The target was the ribonuclease P protein component from Aquimarina.

Target sequence: MDETLPKPYKLKSKKRIGSLFENGSSVKAFPLLLVYKNTEEIDVNFQVGFSVSKRNFKHAVDRNRIKRLLREYFRKNKYIFSKENNQFLFMFIYTGKTMPTYDDVSKAMNKISQKFEQQLQQNKKS

Starting minibinder, 66 residues: MDEFDELYEDLVDLKMKVEPNTEMHKALRKAMGIYLVYKDDEEAKERKAKILKPYVEAGREYLKNQ

Backbone model:
């Protein structure tokens, strides 16, 4: 059985996606791009979406496999992306050209989470 | 893959190459959002593809001039 995020945590609203990309912030760590935004529009800690290049992966099964790997890491490590008194919208975009292993995904997601946290701390400036 | 999909892929590739927090980076991000909102709207795709084309061209020109 595939362990996925519950529906309230899935970013699907087109209005929210539009606002995220228009007004959000970005961090990048090849092969990942993260677009995120602090929001007051949701009653859960976050909503998250995942996108994989159709150009680099022409078969939907391969794209869905990559999304599953990213989703699995996020679900097991959601505490990194949950911040007290803050709600976030996230979109993770896989830009790599080769099929990753879960270990590859774990390394990339960990690096991008570090950049996310660094950017948040810079916004809080002591 | 249709033209709208191809333009999105071009935007993603460009955004990965442009420095974060620049005006060009923000423009490319906004253009990516247009794709994600309208990618399943068959009536809007051609119209929105015309909107995306200038962003791709601007991104390419920006990188050429760095």
């Amino acid at each position: 059985m595939d362990e996925t995020l519950p529906k309230p945590y899935k970013l699907k609203s087109k209005k929210r996606i539009g606002s995220l990309f228009e007004n959000g912030s970005s961090v990048k760590a090849f092969p990942l791009l993260l677009v995120y935004k602090n929001t007051e529009e949701i009653d859960v800690n976050f909503q998250v979406g995942f996108s994989v290049s159709k150009r680099n992966f022409k078969h939907a099964v391969d794209r869905n496999r990559i999304k599953r790997l990213l989703r699995e890491y996020f679900r097991k490590n959601k505490y990194i992306f949950s911040k007290e008194n803050n709600q976030f919208l996230f979109m993770f975009i896989y830009t790599g050209k080769t099929m990753p292993t879960y270990d590859d995904v774990s390394k990339a997601m960990n690096k991008i989470s570090q950049k996310f946290e660094q950017q948040l701390q810079q916004n809080k400036k002591s | 893959m249709d033209e709208f999909d191809e333009l999105y892929e071009d935007l993603v590739d460009l955004k990965m190459k442009v420095e974060p927090n620049t005006e060009m980076h923000k423009a490319l991000r906004k253009a990516m959002g247009i794709y994600l909102v309208y990618k399943d709207d068959e009536e809007a795709k051609e119209r929105k593809a015309k909107i995306l084309k200038p962003y791709v061209e601007a991104g390419r020109e920006y990188l050429k001039n760095q």

Every structure and every effect on binding reported here was computed, and none was measured.

Step 1 made the substitution K17R in the binder's first helix, where the lysine only grazed target K28. Upon K17R, the complex was predicted to form about as readily as before. The arginine found no lasting partner, so exchanging one positive side chain for another probably mattered little at this edge of the interface. The starting design was kept.

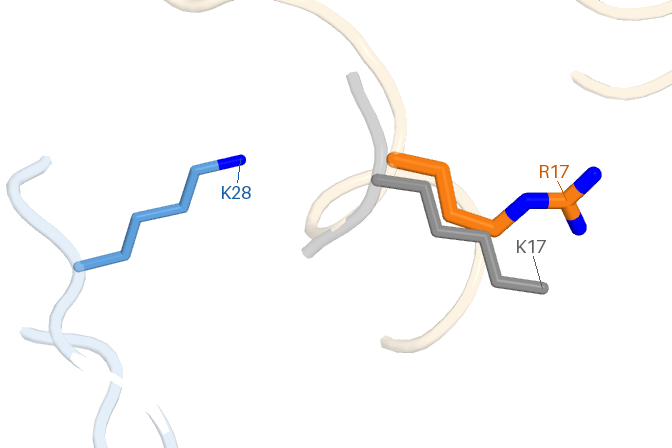
Binder K17R beside target K28, with the old side chain in gray, the new one in orange and the target in blue. The close-ups each come from a single predicted structure, whose polar contacts are dashed; the text goes by what most predictions agree on, which may be fewer bonds.

Step 2 combined V18I and P20E in the loop between the binder's first two helices, where both old residues made only glancing contact with target K28. If both were made, the binder was expected to bind better, and this became the best design so far. I18 formed a backbone hydrogen bond to target K28. E20 lay against target V27 and K28, hydrogen-bonded to the K28 backbone and formed a salt bridge with target K115. Elsewhere, binder M16 reached target L32, while binder D5 lost its salt bridge to target K54. Replacing proline frees a backbone NH, which may have helped the loop join the target's strand, but neither substitution could be credited alone.

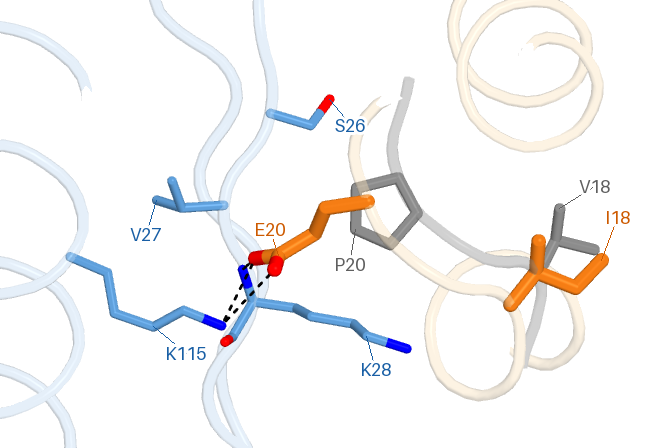
Binder V18I and P20E with target S26, V27, K28 and K115.

Step 3 paired E19Q with M32D. Binder E19, in the loop, brushed target K28, while M32, in the second helix, rested on target F21 and L33. With this pair, the modelled binder bound less avidly, and both were dropped. Q19 remained peripheral, and D32 kept F21 but lost L33. A short, charged side chain probably suited this hydrophobic patch poorly, although a contribution from E19Q could not be excluded.

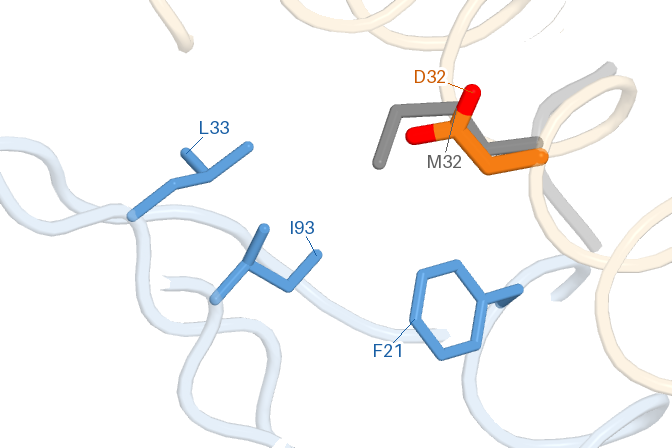
Binder M32D with target F21, L33 and I93.

Step 4 tried R29I in the second helix. The arginine hydrogen-bonded to the backbone of target F21, E22 and G24 and lay against F21, G24 and V35. Predicted binding, given R29I, dropped, so R29 stayed. Isoleucine still touched target F21 and V35 but made none of those hydrogen bonds. The site appeared to need both parts of arginine, the long stem for packing and the guanidinium tip for bonding to backbone carbonyls.

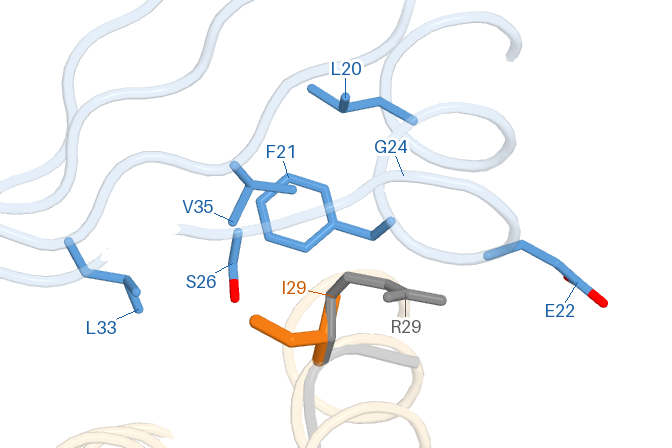
Binder R29I among target residues including F21, E22, G24 and V35.

Step 5 shortened two acids in the first helix with E6D and E9D. Binder E6 had a salt bridge and a backbone hydrogen bond to target R55, while E9 hydrogen-bonded to target S53 and the K54 backbone. The variant was computed to bind about as tightly as the best design so far and was not adopted. D6 preserved both interactions. D9 kept S53 and bonded to the backbone of R55 in place of K54. This basic target loop seemed to accept acids of either length.

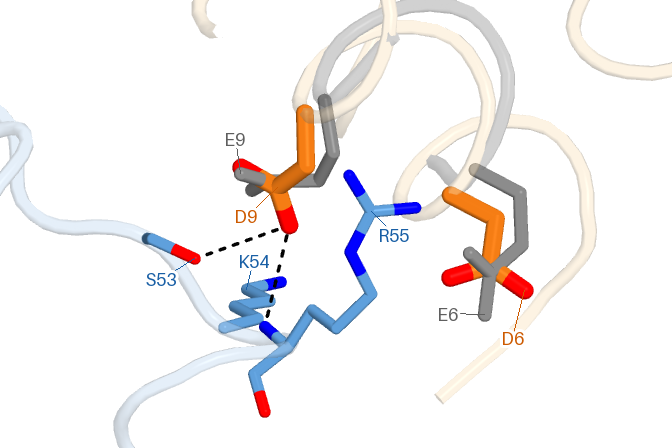
Binder E6D and E9D with target S53, K54 and R55.

Step 6 applied K17R again, now alongside I18 and E20, with the lysine still at the fringe of target K28. With K17R, predicted affinity stayed about where it was, and the lysine was retained. The arginine also only skimmed K28, and binder L36 lost its backbone hydrogen bond to target K14. Neither basic residue appeared to contribute much at this position.

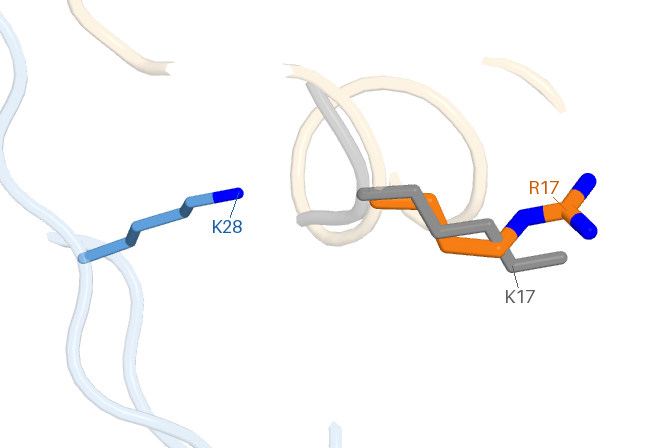
Binder K17R near target K28.

Step 7 introduced M16D and I18A. Binder M16, in the first helix, nestled among target K28, F30, L32, L33 and T95, and both it and I18 made backbone hydrogen bonds to K28. Upon these substitutions, the modelled complex formed less readily, and neither was kept. D16 exchanged the methionine's contacts for a salt bridge to K28, A18 had no stable contact, and binder E20 lost its bond to the K28 backbone. A new charge pair apparently could not make up for the lost packing and the loosened loop, though each substitution's share was unknown.

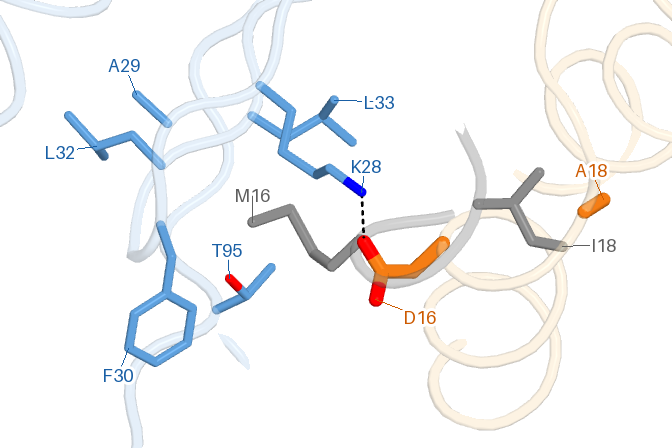
Binder M16D and I18A with target K28, A29, F30, L32, L33 and T95.

Step 8 changed two binder loop residues with M1I and K39M. M1 leaned on target K54 and R55, and K39 sat near the like charge of target K14. If both were made, the binder was predicted to bind worse, so the pair was set aside. I1 kept the same partners, M39 only grazed target K54, and binder R29 lost its bond to the backbone of target E22. Relieving charge repulsion would ordinarily help, and the contacts gave no clear explanation.

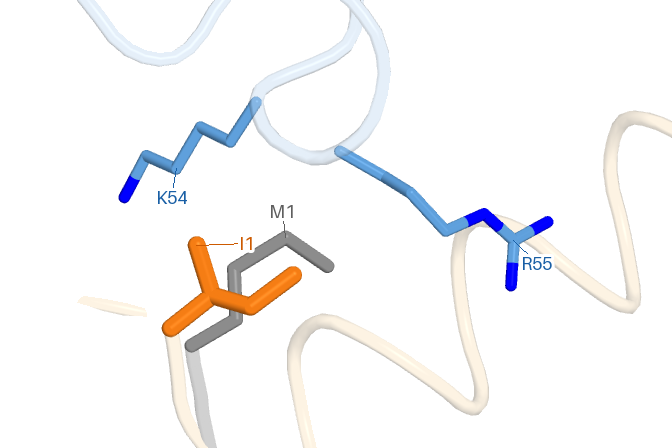
Binder M1I with target K54 and R55.

Step 9 made N21T in the loop after the first helix, where the asparagine had marginal contact with target Q119. With N21T, the binder was expected to bind much as before, and N21 was left in place. Threonine made no persistent contact, suggesting that this position lay outside the working interface.

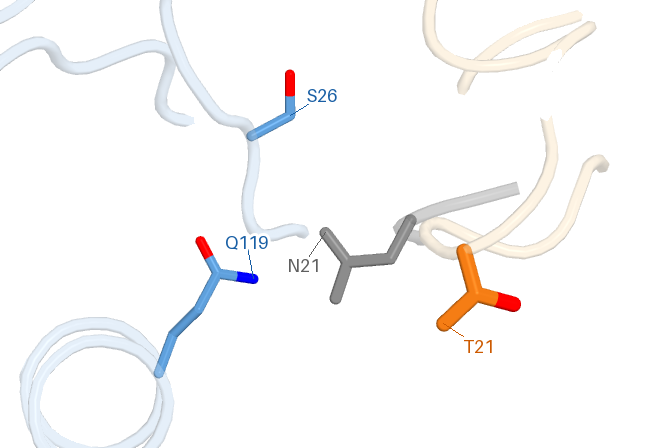
Binder N21T with target S26 and Q119.

Step 10 tested E20V. The glutamate lay against target V27 and K28, bonded to the K28 backbone and paired with target K115. Computed binding, given E20V, stayed roughly level, and E20 was carried on. Valine gave up both polar interactions but settled against target S26 and K28, while binder H25 gained a hydrogen bond to S26. The K115 salt bridge thus seemed replaceable, and the gain in step 2 may have owed more to I18 or to the removal of proline.

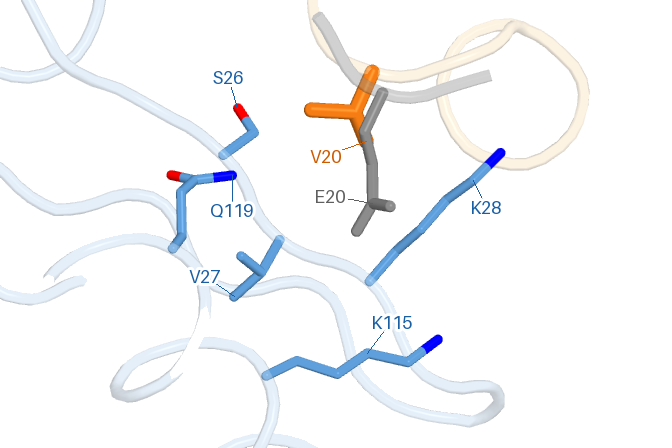
Binder E20V with target S26, V27, K28, K115 and Q119.

Step 11 joined E9D with K30Q. Binder E9 engaged the target loop from S53 to R55, and K30, in the second helix, rested on target E22. This variant was predicted to bind about as tightly as the best design so far, which remained unchanged. D9 again bonded to S53 and the R55 backbone, while Q30 stayed on E22 and added a hydrogen bond to its backbone. Both replacements probably did much the same work as the originals.

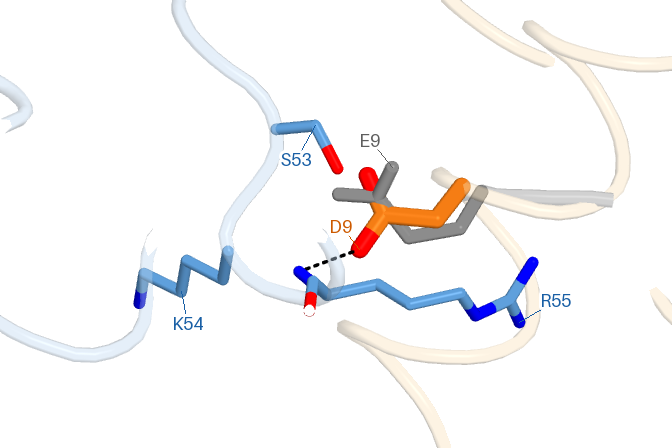
Binder E9D with target S53, K54 and R55.

Step 12 made D40G in the loop after the second helix, where the aspartate just reached target K14. With D40G, modelled affinity was essentially unmoved, and D40 was kept. Glycine held no steady contact. Binder L36 lost its backbone bond to K14, and binder K39 no longer sat near that positive charge, so these contacts were probably minor or offset one another.

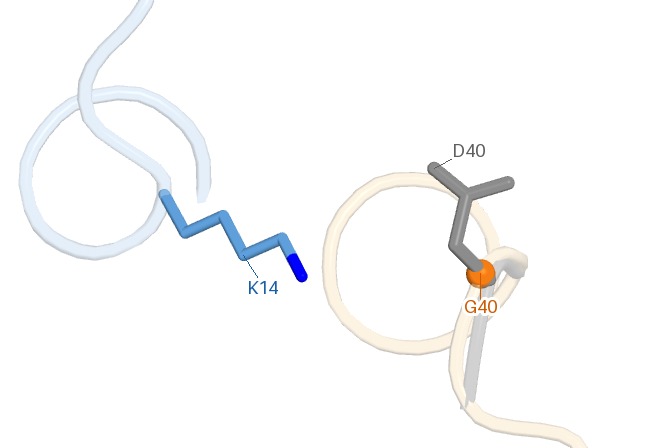
Binder D40G near target K14.

Step 13 combined M16K and L36E. Binder M16 occupied the patch around target F30, L32 and L33, while L36, in the second helix, lay on target I17 and F21 and made a backbone bond to K14. Upon these substitutions, the complex was predicted to form far less readily, and both were discarded. The binder could not be placed reliably, so no new contacts could be read. Putting charges into two hydrophobic patches at once was the likely cause, since burying a charge means stripping away its water.

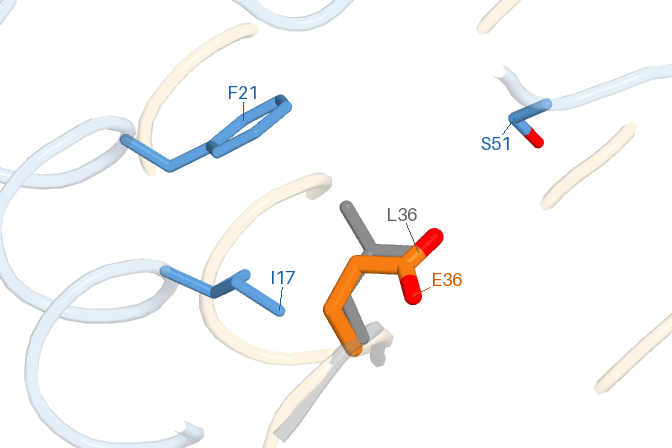
Binder L36E laid onto the earlier design's pose, with target I17, F21 and S51.

Step 14 paired E9D with H25M. Binder E9 bonded to target S53 and the K54 backbone, and H25, in the second helix, lightly touched target S26 and K28. If both were made, the binder was expected to bind worse, and neither went forward. D9 behaved as before and M25 only brushed K28, but binder M16 lost target L32 and L33, and binder E20 lost target V27. Since E9D had been tolerated in other pairs, H25M was the likelier source of the disturbance, though it was not tested alone.

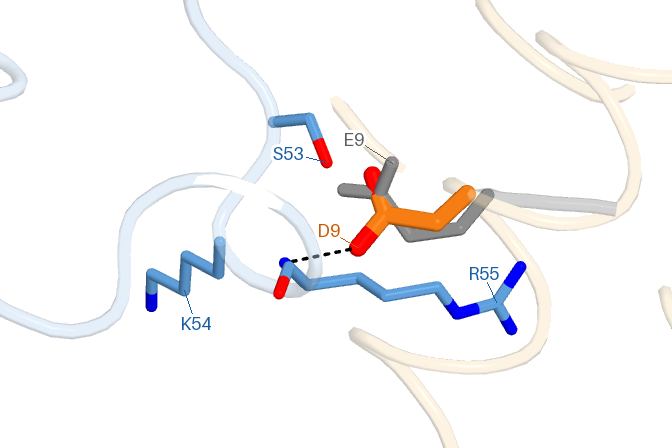
Binder E9D beside target S53, K54 and R55.

Step 15 tried L36F, replacing the leucine that rested on target I17 and F21 and made a backbone bond to K14. With L36F, the binder was predicted to bind more avidly, and this became the best design so far. Phenylalanine lacked the K14 bond but kept I17 and F21 and extended to target S51, while binder R29 gained contact with target S25. The larger aromatic ring probably covered this mostly nonpolar surface more fully.

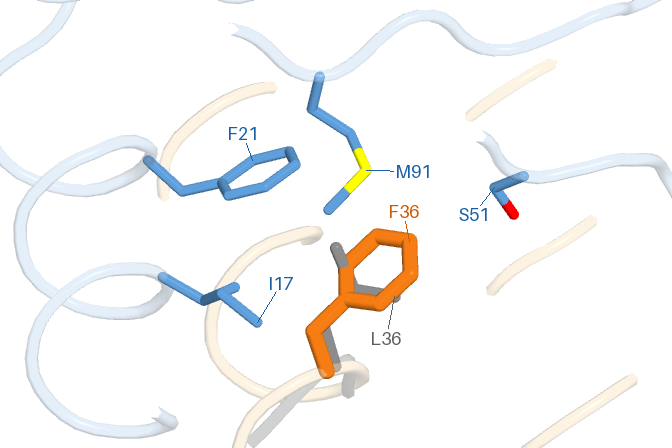
Binder L36F with target I17, F21, S51 and M91.

Step 16 made L28V in the binder's second helix, at a leucine with no sustained target contact. Predicted binding, given L28V, dropped sharply, and L28 was retained. Valine did not engage the target either, yet binder V12 lost target T95, and binder M16 lost target F30 and L32. The effect was presumably indirect. Valine is smaller and less favorable in helices, and it may have upset the packing that held the two helices in position.

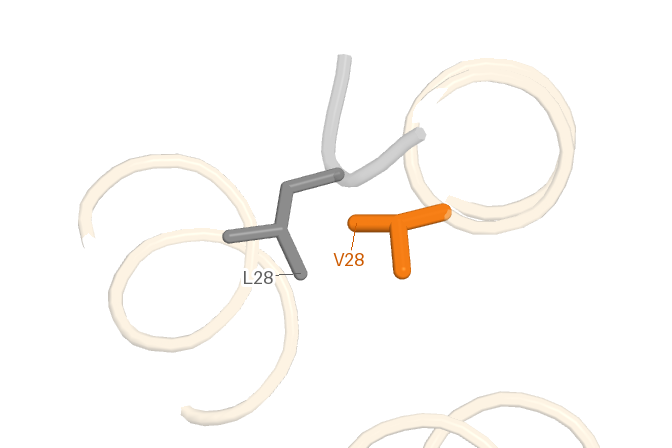
Binder L28V, with no target residue close enough to be drawn.

Step 17 tested K15Y in the first helix, where the lysine hydrogen-bonded to target S26 and lay on L33. The variant was computed to bind about as tightly as the best design so far and was not taken up. Tyrosine kept both contacts, added packing against target S26 and K28, and made a backbone bond to K28. However, binder M16 lost its own K28 bond and its contact with target L32, so gains and losses may have cancelled.

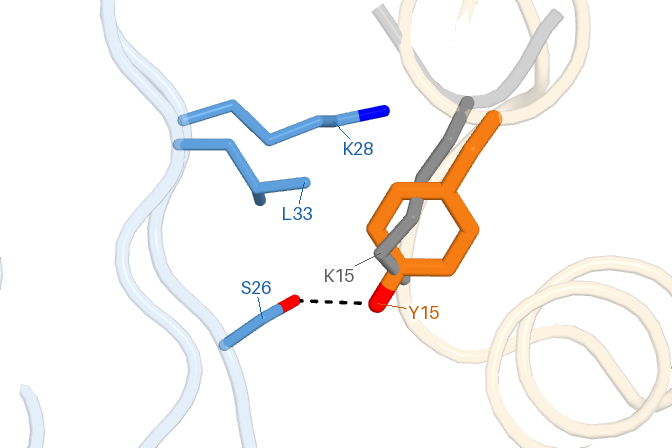
Binder K15Y with target S26, K28 and L33.

Step 18 made I18V and E20P, restoring the starting loop. Binder I18 and E20 both hydrogen-bonded to target K28, and E20 also contacted target V27 and K115. With this pair, predicted affinity fell, so I18 and E20 stayed. Neither V18 nor P20 held on to the target. This mirrored step 2 and suggested that the loop still mattered with F36 present, again without separating the two positions.

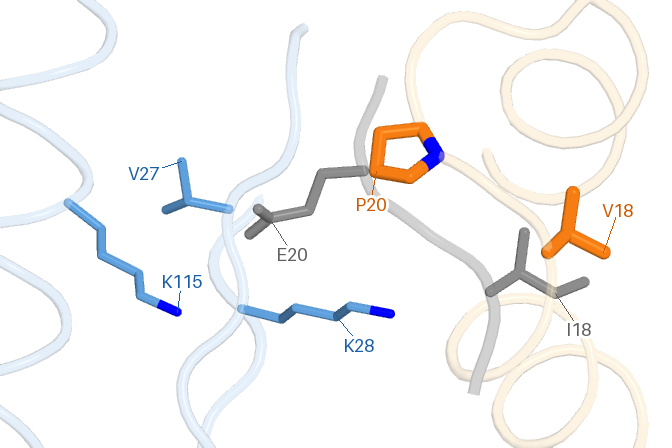
Binder I18V and E20P with target V27, K28 and K115.

The best design overall came from step 15 and carried V18I, P20E and L36F. It was predicted to bind far better than the start, with a confidently modelled interface.

Final sequence: MDEFDELYEDLVDLKMKIEENTEMHKALRKAMGIYFVYKDDEEAKERKAKILKPYVEAGREYLKNQ

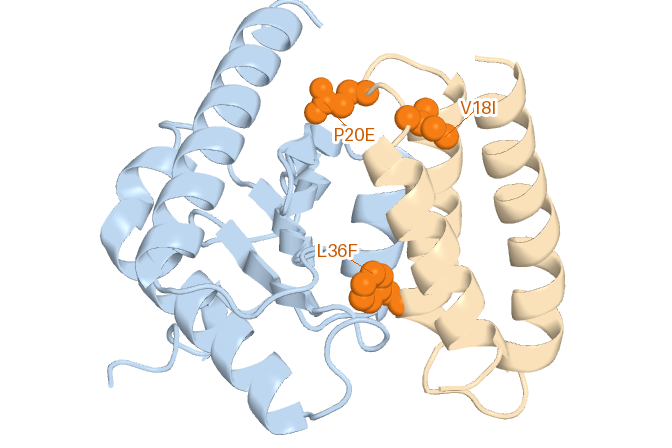
The whole final complex, with the target in pale blue, the binder in pale orange and the side chains from V18I, P20E and L36F as orange spheres.

The predictions favored a binder with hydrophobic side chains on the target's nonpolar patches: M16 against target F30, L32 and L33, M32 against F21 and L33, and an aromatic F36 against I17, F21 and S51. Beside these, binder position 29 did better with arginine, which both packed and hydrogen-bonded to the target backbone. Acids at binder positions 6, 9, 10 and 13 met the target loop from S53 to R55, with aspartate serving about as well as glutamate at 6 and 9. The binder loop was best anchored to target K28 by isoleucine at 18 together with glutamate or valine at 20.

The predictions disfavored variants that put a charge at binder position 16, 32 or 36, removed the polar tip at 29, or restored V18 with P20. The pairs M1I with K39M and E9D with H25M also fared worse, for less clear reasons, while the substitutions tried at peripheral positions 17, 21 and 40 offered nothing. Leucine was strongly preferred over valine at binder position 28, suggesting that a residue supporting the interface from behind could matter as much as one touching the target.